# Design review: a minibinder against a *Granulicella mallensis* monooxygenase

The target is the antibiotic biosynthesis monooxygenase from *Granulicella mallensis*.

Target sequence: MIPLALVALVATTFGFNAATRAQDAPAASGAQGQVQSTGKNSAQEGNSMEAIGLLVLLEVRPGKEADAEAFLKSAQPLALNENGTLKWYAIKLGPGKFGIFDTFANEAGRNAHLTGEIAKALGARANELFATPPQIEKVEILASTPLKK

Starting binder sequence: NILDKVLDYVDSMSEEELKELIKKQPYMIGTDDEKEEVLKRVSDKKSFRRLARKAKKEHPDTFDAWMSSGWDLKVKLGYALYLIAIVINEENQ

In silico complex, binder last:
């Protein structure tokens, strides 16, 4: 069994290594009032600031691995429709061990996700698919980098 | 109904046991500040009942989806507390 402490340790290590923060923090949050109004500040602040997230850990029942994978993949279009969900990842940690990692700008976006269609679908099928209740961890994102290219 | 079963389960424990369950909630891991706010707002069984009813009223589809699962009452209490934490957060905005 992979302990949750191991996952948290890895995230802390990456946060420590992100001292070279890819964010253009000094000026990037403000395209306003400096050189010119590029018009991107409001959209970037509303959609690109990944302040908080969720880490969901899922232990699949024996024989349910394919069904659980299909279920997680089926949530992708639902996540895409959630305006407050900035990034969403369905992940595989090993045999019978899946998860979800997703990010939000604020608690309103996270709360909407936690009470939305994906949360409803997960609740409805969790006992069928998973051997233990899904573990849902609220996280603070200490650092991240933009997608390259 | 399942909400009444969860409320009866809480009524069967001491208030100390309820506070201990909130502190050790395995299915909601928030910041220490969030846990403290839940402990402050869920100060007794009456407060739990009021907030659980509000959580069901504000988020009925999600509440019902998690409560209709095959999990036992202790797990369902944890998910009720999960929704209570969301309701408290929404009130504080």
């Amino acid at each position: 069994m992979i302990p949750l402490a191991l996952v948290a340790l890895v995230a802390t290590t990456f946060g420590f290594n992100a001292a070279t923060r890819a964010q253009d923090a000094p000026a990037a949050s403000g395209a306003q009032g400096q050189v010119q109004s590029t018009g991107k500040n409001s959209a970037q602040e509303g959609n690109s600031m990944e302040a908080i997230g969720l880490l969901v850990l899922l232990e699949v029942r024996p024989g349910k691995e394919a069904d659980a994978e299909a279920f997680l993949k089926s949530a992708q279009p639902l996540a895409l429709n959630e305006n407050g969900t900035l990034k969403w990842y369905a992940i595989k940690l090993g045999p019978g061990k899946f998860g979800i990692f997703d990010t939000f700008a604020n608690e309103a976006g996270r709360n909407a996700h936690l009470t939305g269609e994906i949360a409803k679908a997960l609740g409805a099928r969790a006992n069928e698919l998973f051997a233990t209740p899904p573990q849902i961890e609220k996280v603070e994102i200490l650092a991240s980098t933009p997608l390259k290219k | 109904n399942i909400l009444d079963k969860v409320l009866d389960y809480v009524d069967s424990m001491s208030e100390e046991e309820l506070k201990e369950l909130i502190k050790k909630q395995p299915y909601m891991i928030g910041t220490d500040d969030e846990k403290e706010e839940v402990l402050k707002r869920v100060s007794d069984k009456k407060s739990f009942r009021r907030l659980a009813r509000k959580a069901k009223k504000e988020h009925p589809d999600t509440f019902d989806a998690w409560m209709s699962s095959g999990w036992d009452l202790k797990v369902k209490l944890g998910y009720a507390l999960y929704l209570i934490a969301i309701v408290i957060n929404e009130e504080n905005q």

Every complex structure here is predicted, and every effect on binding is computed from those models rather than measured.

## N89D

Binder Asn89, in helix 6, hydrogen-bonds to the target's Glu107 and Asn111. Changing it to aspartate is predicted to be neutral, so the starting design remains the running best. Asp89 keeps the bond to target Asn111 but rests against Glu107, bringing like charges together. The tolerance suggests that the bond to Glu107 contributes little.

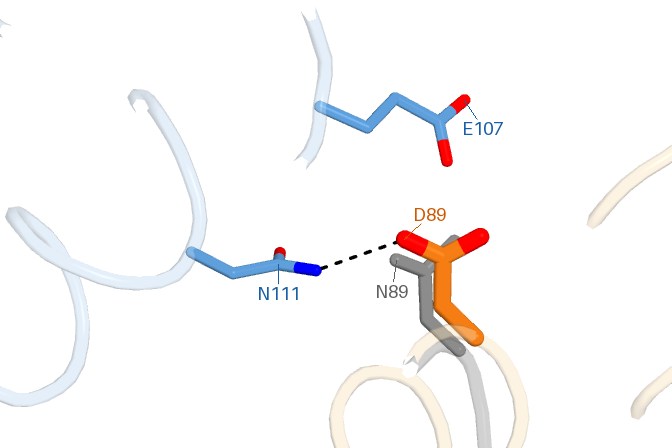
N89D beside target Glu107 and Asn111, with the old side chain in gray, the new one in orange and target residues in blue. Dashes in these pictures mark polar contacts in a single prediction; a bond that most other predictions lack is treated as absent in the text.

## E90S

The next binder residue, Glu90, only grazes target Asn111. With serine in its place, the modelled interface is essentially as good as before, and the mutation is not kept. Ser90 is just as peripheral. Nearby, binder Asn89 loses its bond to target Glu107, while farther away binder Trp66 reaches target Ala126.

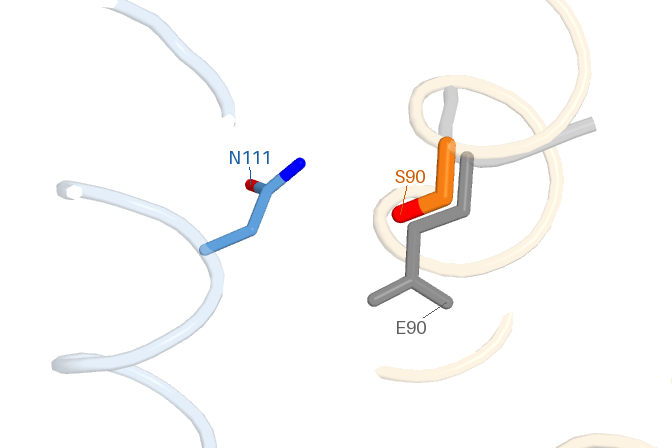
E90S near target Asn111, with the old binder superimposed on the new pose.

## W71L

Binder Trp71 lies in the loop between helices 5 and 6, spreading across target Ala126, Asn127, Thr132 and Pro133. The leucine mutant is expected to be a weaker binder and is dropped. Leu71 retains only a faint contact with target Asn127. Binder Ser69 gains hydrogen bonds to the target backbone at Gly123 and Asn127, but binder Asp61 and Ala65 lose touch with target Lys120 and Gly123, respectively. Leucine is probably too small to cover the surface that the flat indole spans.

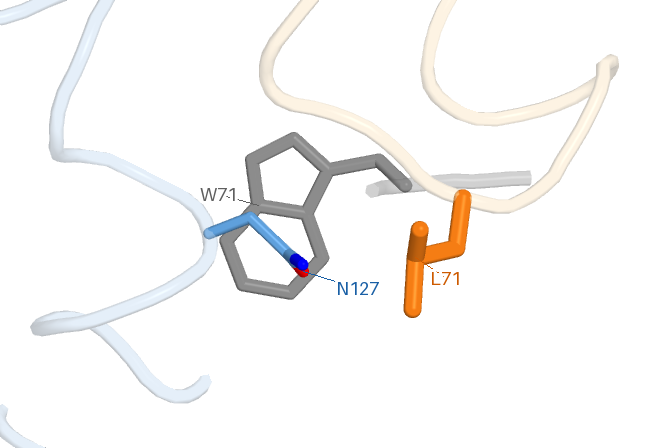
W71L and target Asn127, with the old binder overlaid on the new pose.

## Y79K/I86V/E90V/Q93K

In the binder's helix 6, Tyr79 lies against target Pro133 and hydrogen-bonds to the Pro134 backbone, while Ile86 meets target Asn111, Leu114 and Thr115. Binder Glu90 and the terminal Gln93 merely skim the target. This mutant underperforms badly in silico and is discarded. It cannot be placed reliably on the target, so its contacts are unknown. A charge beside the prolines and a smaller side chain at position 86 are plausible causes, but neither is tested alone.

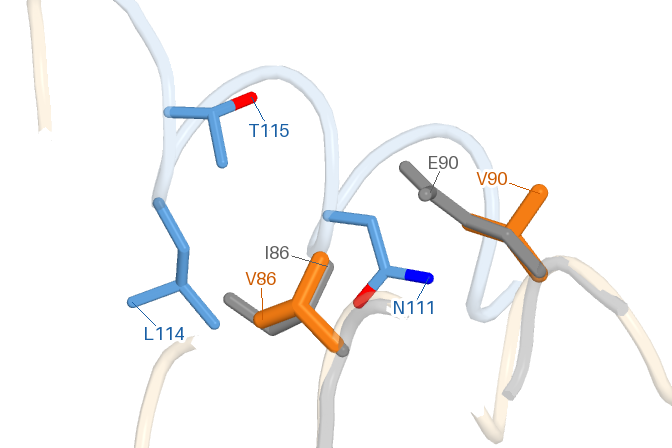
I86V and E90V near target Asn111, Leu114 and Thr115, with the mutant superimposed on the earlier design's pose.

## V75Y

Binder Val75, in helix 6, sits against target Pro133. When it becomes tyrosine, the modelled interface deteriorates, so valine stays. Tyr75 still reaches the proline, but the binder shifts: its Tyr79 comes off target Pro133 and its Ala65 off target Gly123. The larger ring may crowd out neighbouring contacts.

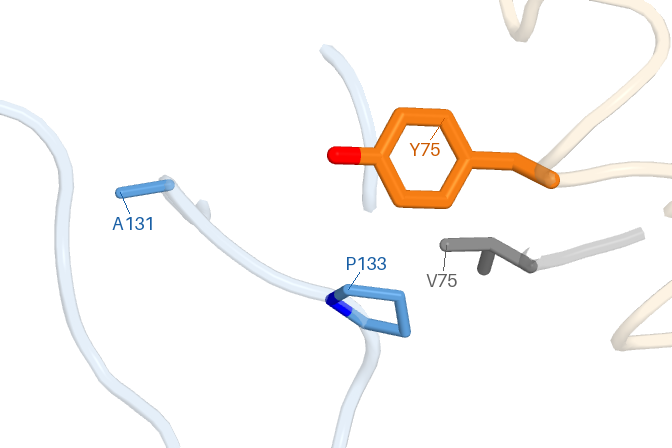
V75Y alongside target Ala131 and Pro133.

## L83F

Binder Leu83, also in helix 6, makes glancing contact with target Thr115. Phenylalanine here is predicted to be beneficial, and this mutant becomes the running best. The ring lightly brushes target Leu114 and Thr115. Binder Thr62 gains contact with target Ala119, while binder Ala65 loses target Gly123. These small changes do not clearly explain the gain, though the ring might help settle the binder's helices against the target.

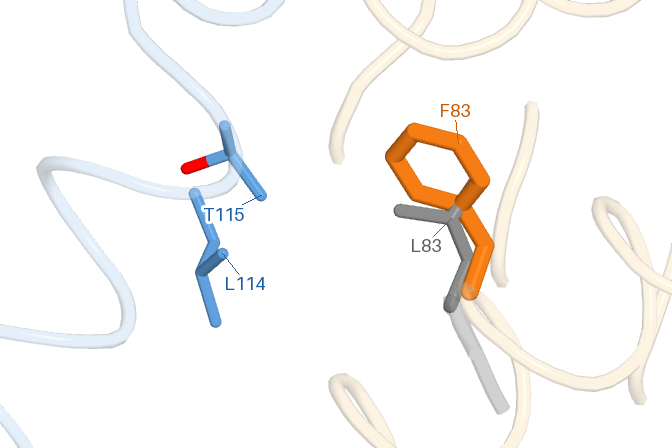
L83F next to target Leu114 and Thr115.

## P26W/Y27L/T62S/Q93D

In a binder loop, Pro26 has no lasting target contact, whereas Tyr27 touches target Pro133 and Gln135. Binder Thr62, in helix 5, bonds to the backbone of target Thr115 and nestles among Thr115, Ala119 and Lys120. Binder Gln93 meets target Glu107.

The mutant underperforms the running best in silico and is set aside. Trp26, Leu27 and Asp93 do not engage the target, and Ser62 holds only its hydrogen bond and contact with target Thr115. Binder Asp61 and Glu90 also lose contacts, although Trp66 and Asn89 gain some. Thinner packing may be responsible, but no single mutation can be blamed.

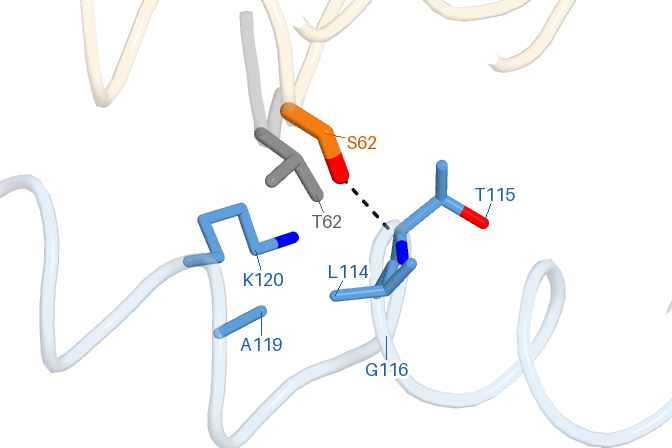
T62S among target Leu114, Thr115, Gly116, Ala119 and Lys120.

## E34K/D61E/Y82A/E90Y

Binder Glu34, in helix 3, forms a salt bridge with target Lys138 but also lies near the like-charged Glu107. Binder Asp61, Tyr82 and Glu90 touch target Lys120, Leu114 and Asn111, respectively. Together the mutations are predicted to be neutral, and none is carried forward.

Lys34 gives up the salt bridge and Ala82 no longer reaches the target. Glu61, however, pairs with target Lys120, albeit near Glu117, and Tyr90 stays on target Asn111 while bonding to the Ala112 backbone. The backbone of binder Met28 also gains bonds to target Ile136 and Lys138. Gains may offset losses, so Tyr82 is not necessarily dispensable.

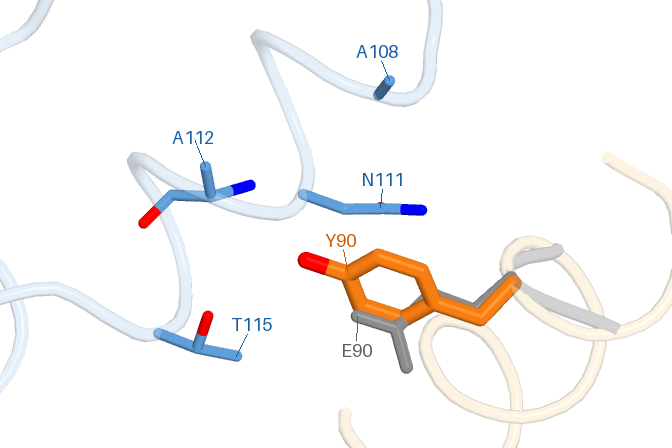
E90Y with target Ala108, Asn111, Ala112 and Thr115, the old binder being overlaid on the new pose.

## D8E/Y27G/M28F/Y79F

Binder Asp8, in helix 1, is outside the interface. The binder's loop residue Tyr27 touches target Pro133 and Gln135, and its neighbour Met28 touches target Ile136. In the running best, binder Tyr79 only brushes target Pro133 and Pro134.

This mutant is expected to be a stronger binder and becomes the running best, with L83F retained. Phe79 sits against target Pro133, while Glu8, Gly27 and Phe28 make no persistent target contact. Binder Asn89 loses its bond to target Glu107. A purely nonpolar ring may suit the proline better, but the effect of Y79F cannot be separated from the others.

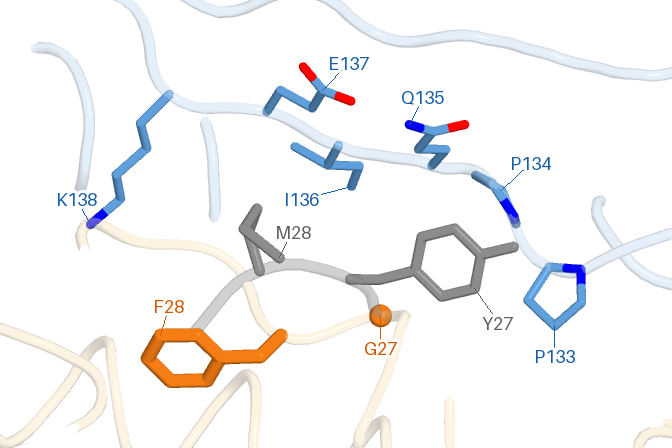
Y27G and M28F beside the target stretch from Pro133 to Lys138.

## E34L/V75R/F83L/E90K

Binder Glu34 pairs with target Lys138, and binder Val75 rests on target Pro133. Binder Phe83 grazes target Thr115, and binder Glu90 touches target Asn111. The combination is predicted to be strongly deleterious and is rejected. No trustworthy binding mode emerges. The lost salt bridge, a long charged side chain beside the proline and the reversal of L83F could each contribute.

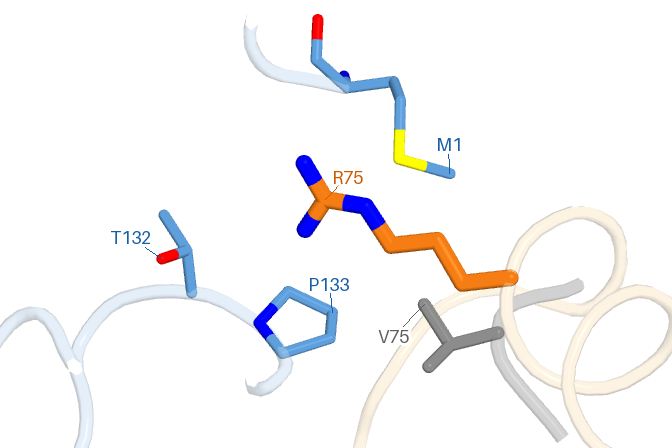
V75R with target Met1, Thr132 and Pro133.

## W71N

In the running best, binder Trp71 covers target Ala126, Asn127, Ala131, Thr132 and Pro133. With asparagine there, the modelled interface deteriorates sharply, and tryptophan is retained. Asn71 reaches only target Asn127 and the binder moves, although its Asn89 regains the bond to target Glu107. As with leucine, the likely problem is the loss of a broad ring that bridges the target's helix and adjoining loop.

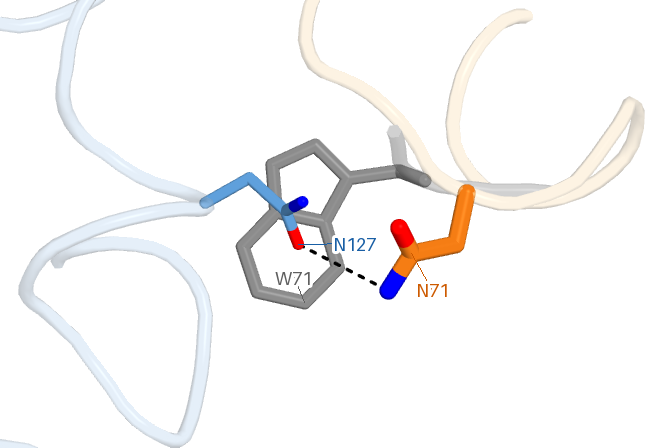
W71N and target Asn127, with the old binder superimposed on the new pose.

## M13L

Binder Met13 occupies a loop and has no consistent target contact. The leucine mutant performs on a par with the running best in silico and is not adopted. Leu13 is likewise outside the interface, which probably explains why this conservative exchange matters little.

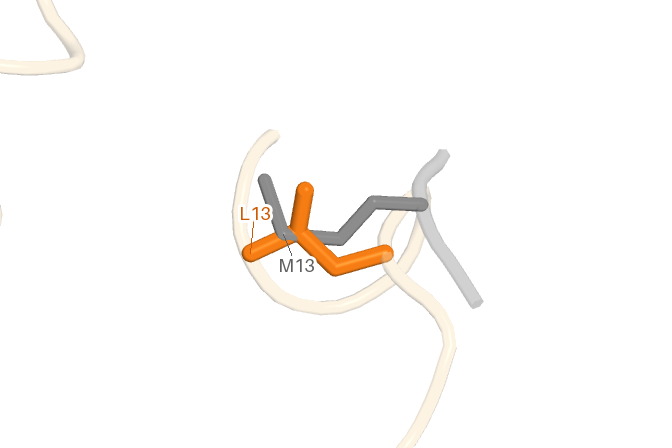
M13L, with no target residue near enough to be drawn.

## V75T

Binder Val75, against target Pro133, is changed to threonine. Predicted binding is about the same, and valine stays. Thr75 keeps the proline contact despite a shift in the pose. Threonine shares valine's compact, branched shape, so alongside V75Y this suggests that size matters more here than strict hydrophobicity.

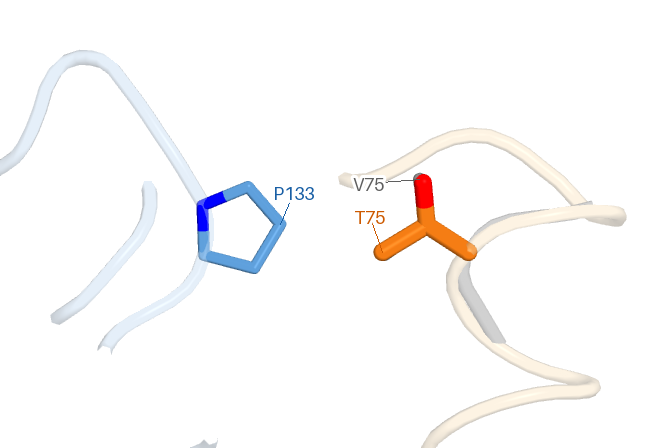
V75T against target Pro133, with the old binder overlaid on the new pose.

## E90I

Binder Glu90 lies against target Asn111. Isoleucine is predicted to be neutral, leaving the running best unchanged. The pose shifts, but Ile90 makes the same contact. Since serine is also tolerated, the charge at this position appears unimportant.

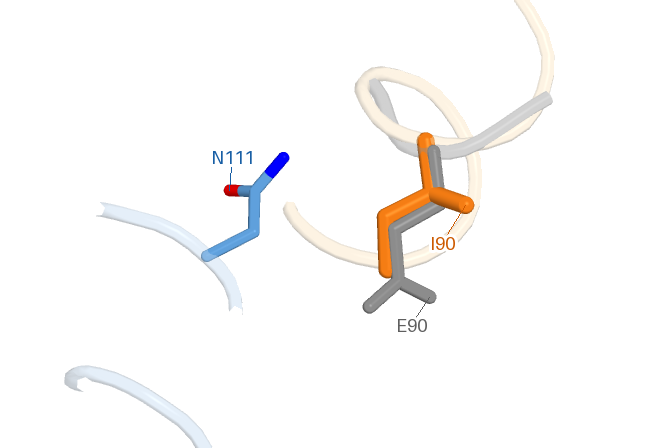
E90I near target Asn111, with the old binder superimposed on the new pose.

## Q25N/G27R/T62V/N89S

The binder's loop residues Gln25 and Gly27 have no regular target partners. Binder Thr62 bonds to the target's Thr115 backbone and touches Thr115, Ala119 and Lys120, and binder Asn89 bonds to target Asn111. The mutant is expected to bind about as well as the running best and is not kept.

In a shifted pose, Asn25 remains unengaged, Arg27 reaches target Pro133, and Ser89 bonds to target Glu107 and Asn111. Binder Gln93 moves from target Glu107 to Ala108 and Asn111. Val62 loses the hydrogen bond but preserves the packing, unlike Ser62 earlier. Shape may therefore count for more than the hydroxyl, though other mutations accompany both changes.

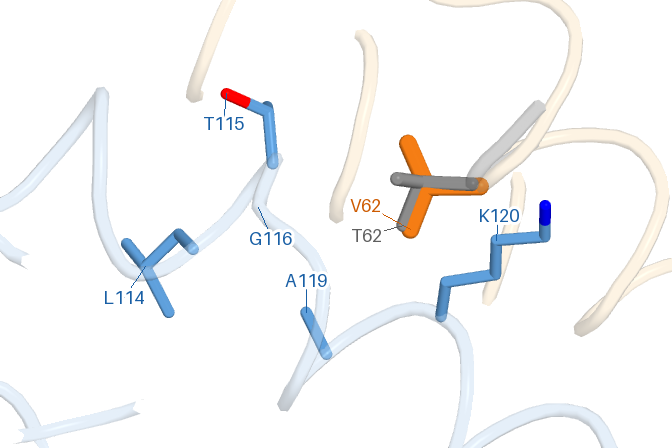
T62V among target Leu114, Thr115, Gly116, Ala119 and Lys120.

## D8E/Y27G/M28F/Y79F/L83F and what the predictions favor

The best design overall combines L83F with D8E/Y27G/M28F/Y79F. It far outperforms the starting design in silico, and its interface is predicted with confidence.

Final binder sequence: NILDKVLEYVDSMSEEELKELIKKQPGFIGTDDEKEEVLKRVSDKKSFRRLARKAKKEHPDTFDAWMSSGWDLKVKLGFALYFIAIVINEENQ

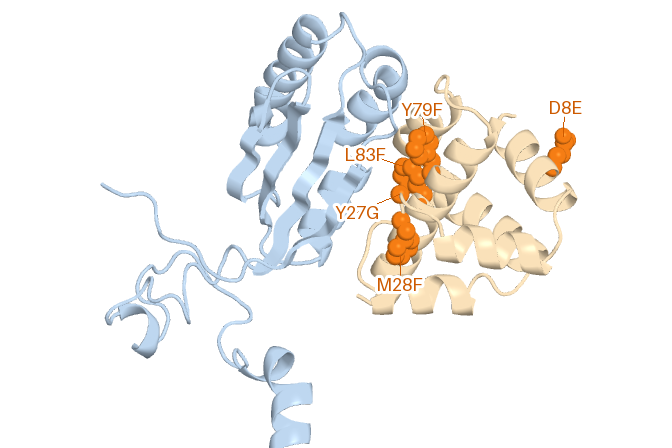
The whole final complex, with the target in pale blue, the binder in pale orange and side chains that differ from the start as orange spheres.

The predictions favor a binder that lays aromatic and compact side chains over the target's helical surface and the loop around Pro133. The clearest preference is for tryptophan at binder position 71. Target Pro133 also appears to suit a small branched residue, valine or threonine, at binder position 75 and an aromatic ring at 79, though the evidence for Phe79 comes from combined mutations. Phenylalanine at 83 is favored on its own despite its light contact.

In the final model, binder Thr62, Tyr82 and Ile86 cover the region around target Leu114 and Thr115, and binder Glu34 pairs with target Lys138. Binder Trp66 bonds to the target's Ala119 backbone and touches Leu122, Gly123 and Pro134. None of these binder residues is mutated alone, so the case for keeping them rests mainly on their contacts. Binder positions 89 and 90 tolerate the single changes tried. The predictions argue against shrinking Trp71 or putting a bulky residue at 75 and, less certainly, against placing charges at 75 or 79 or thinning the packing at 62 and 86.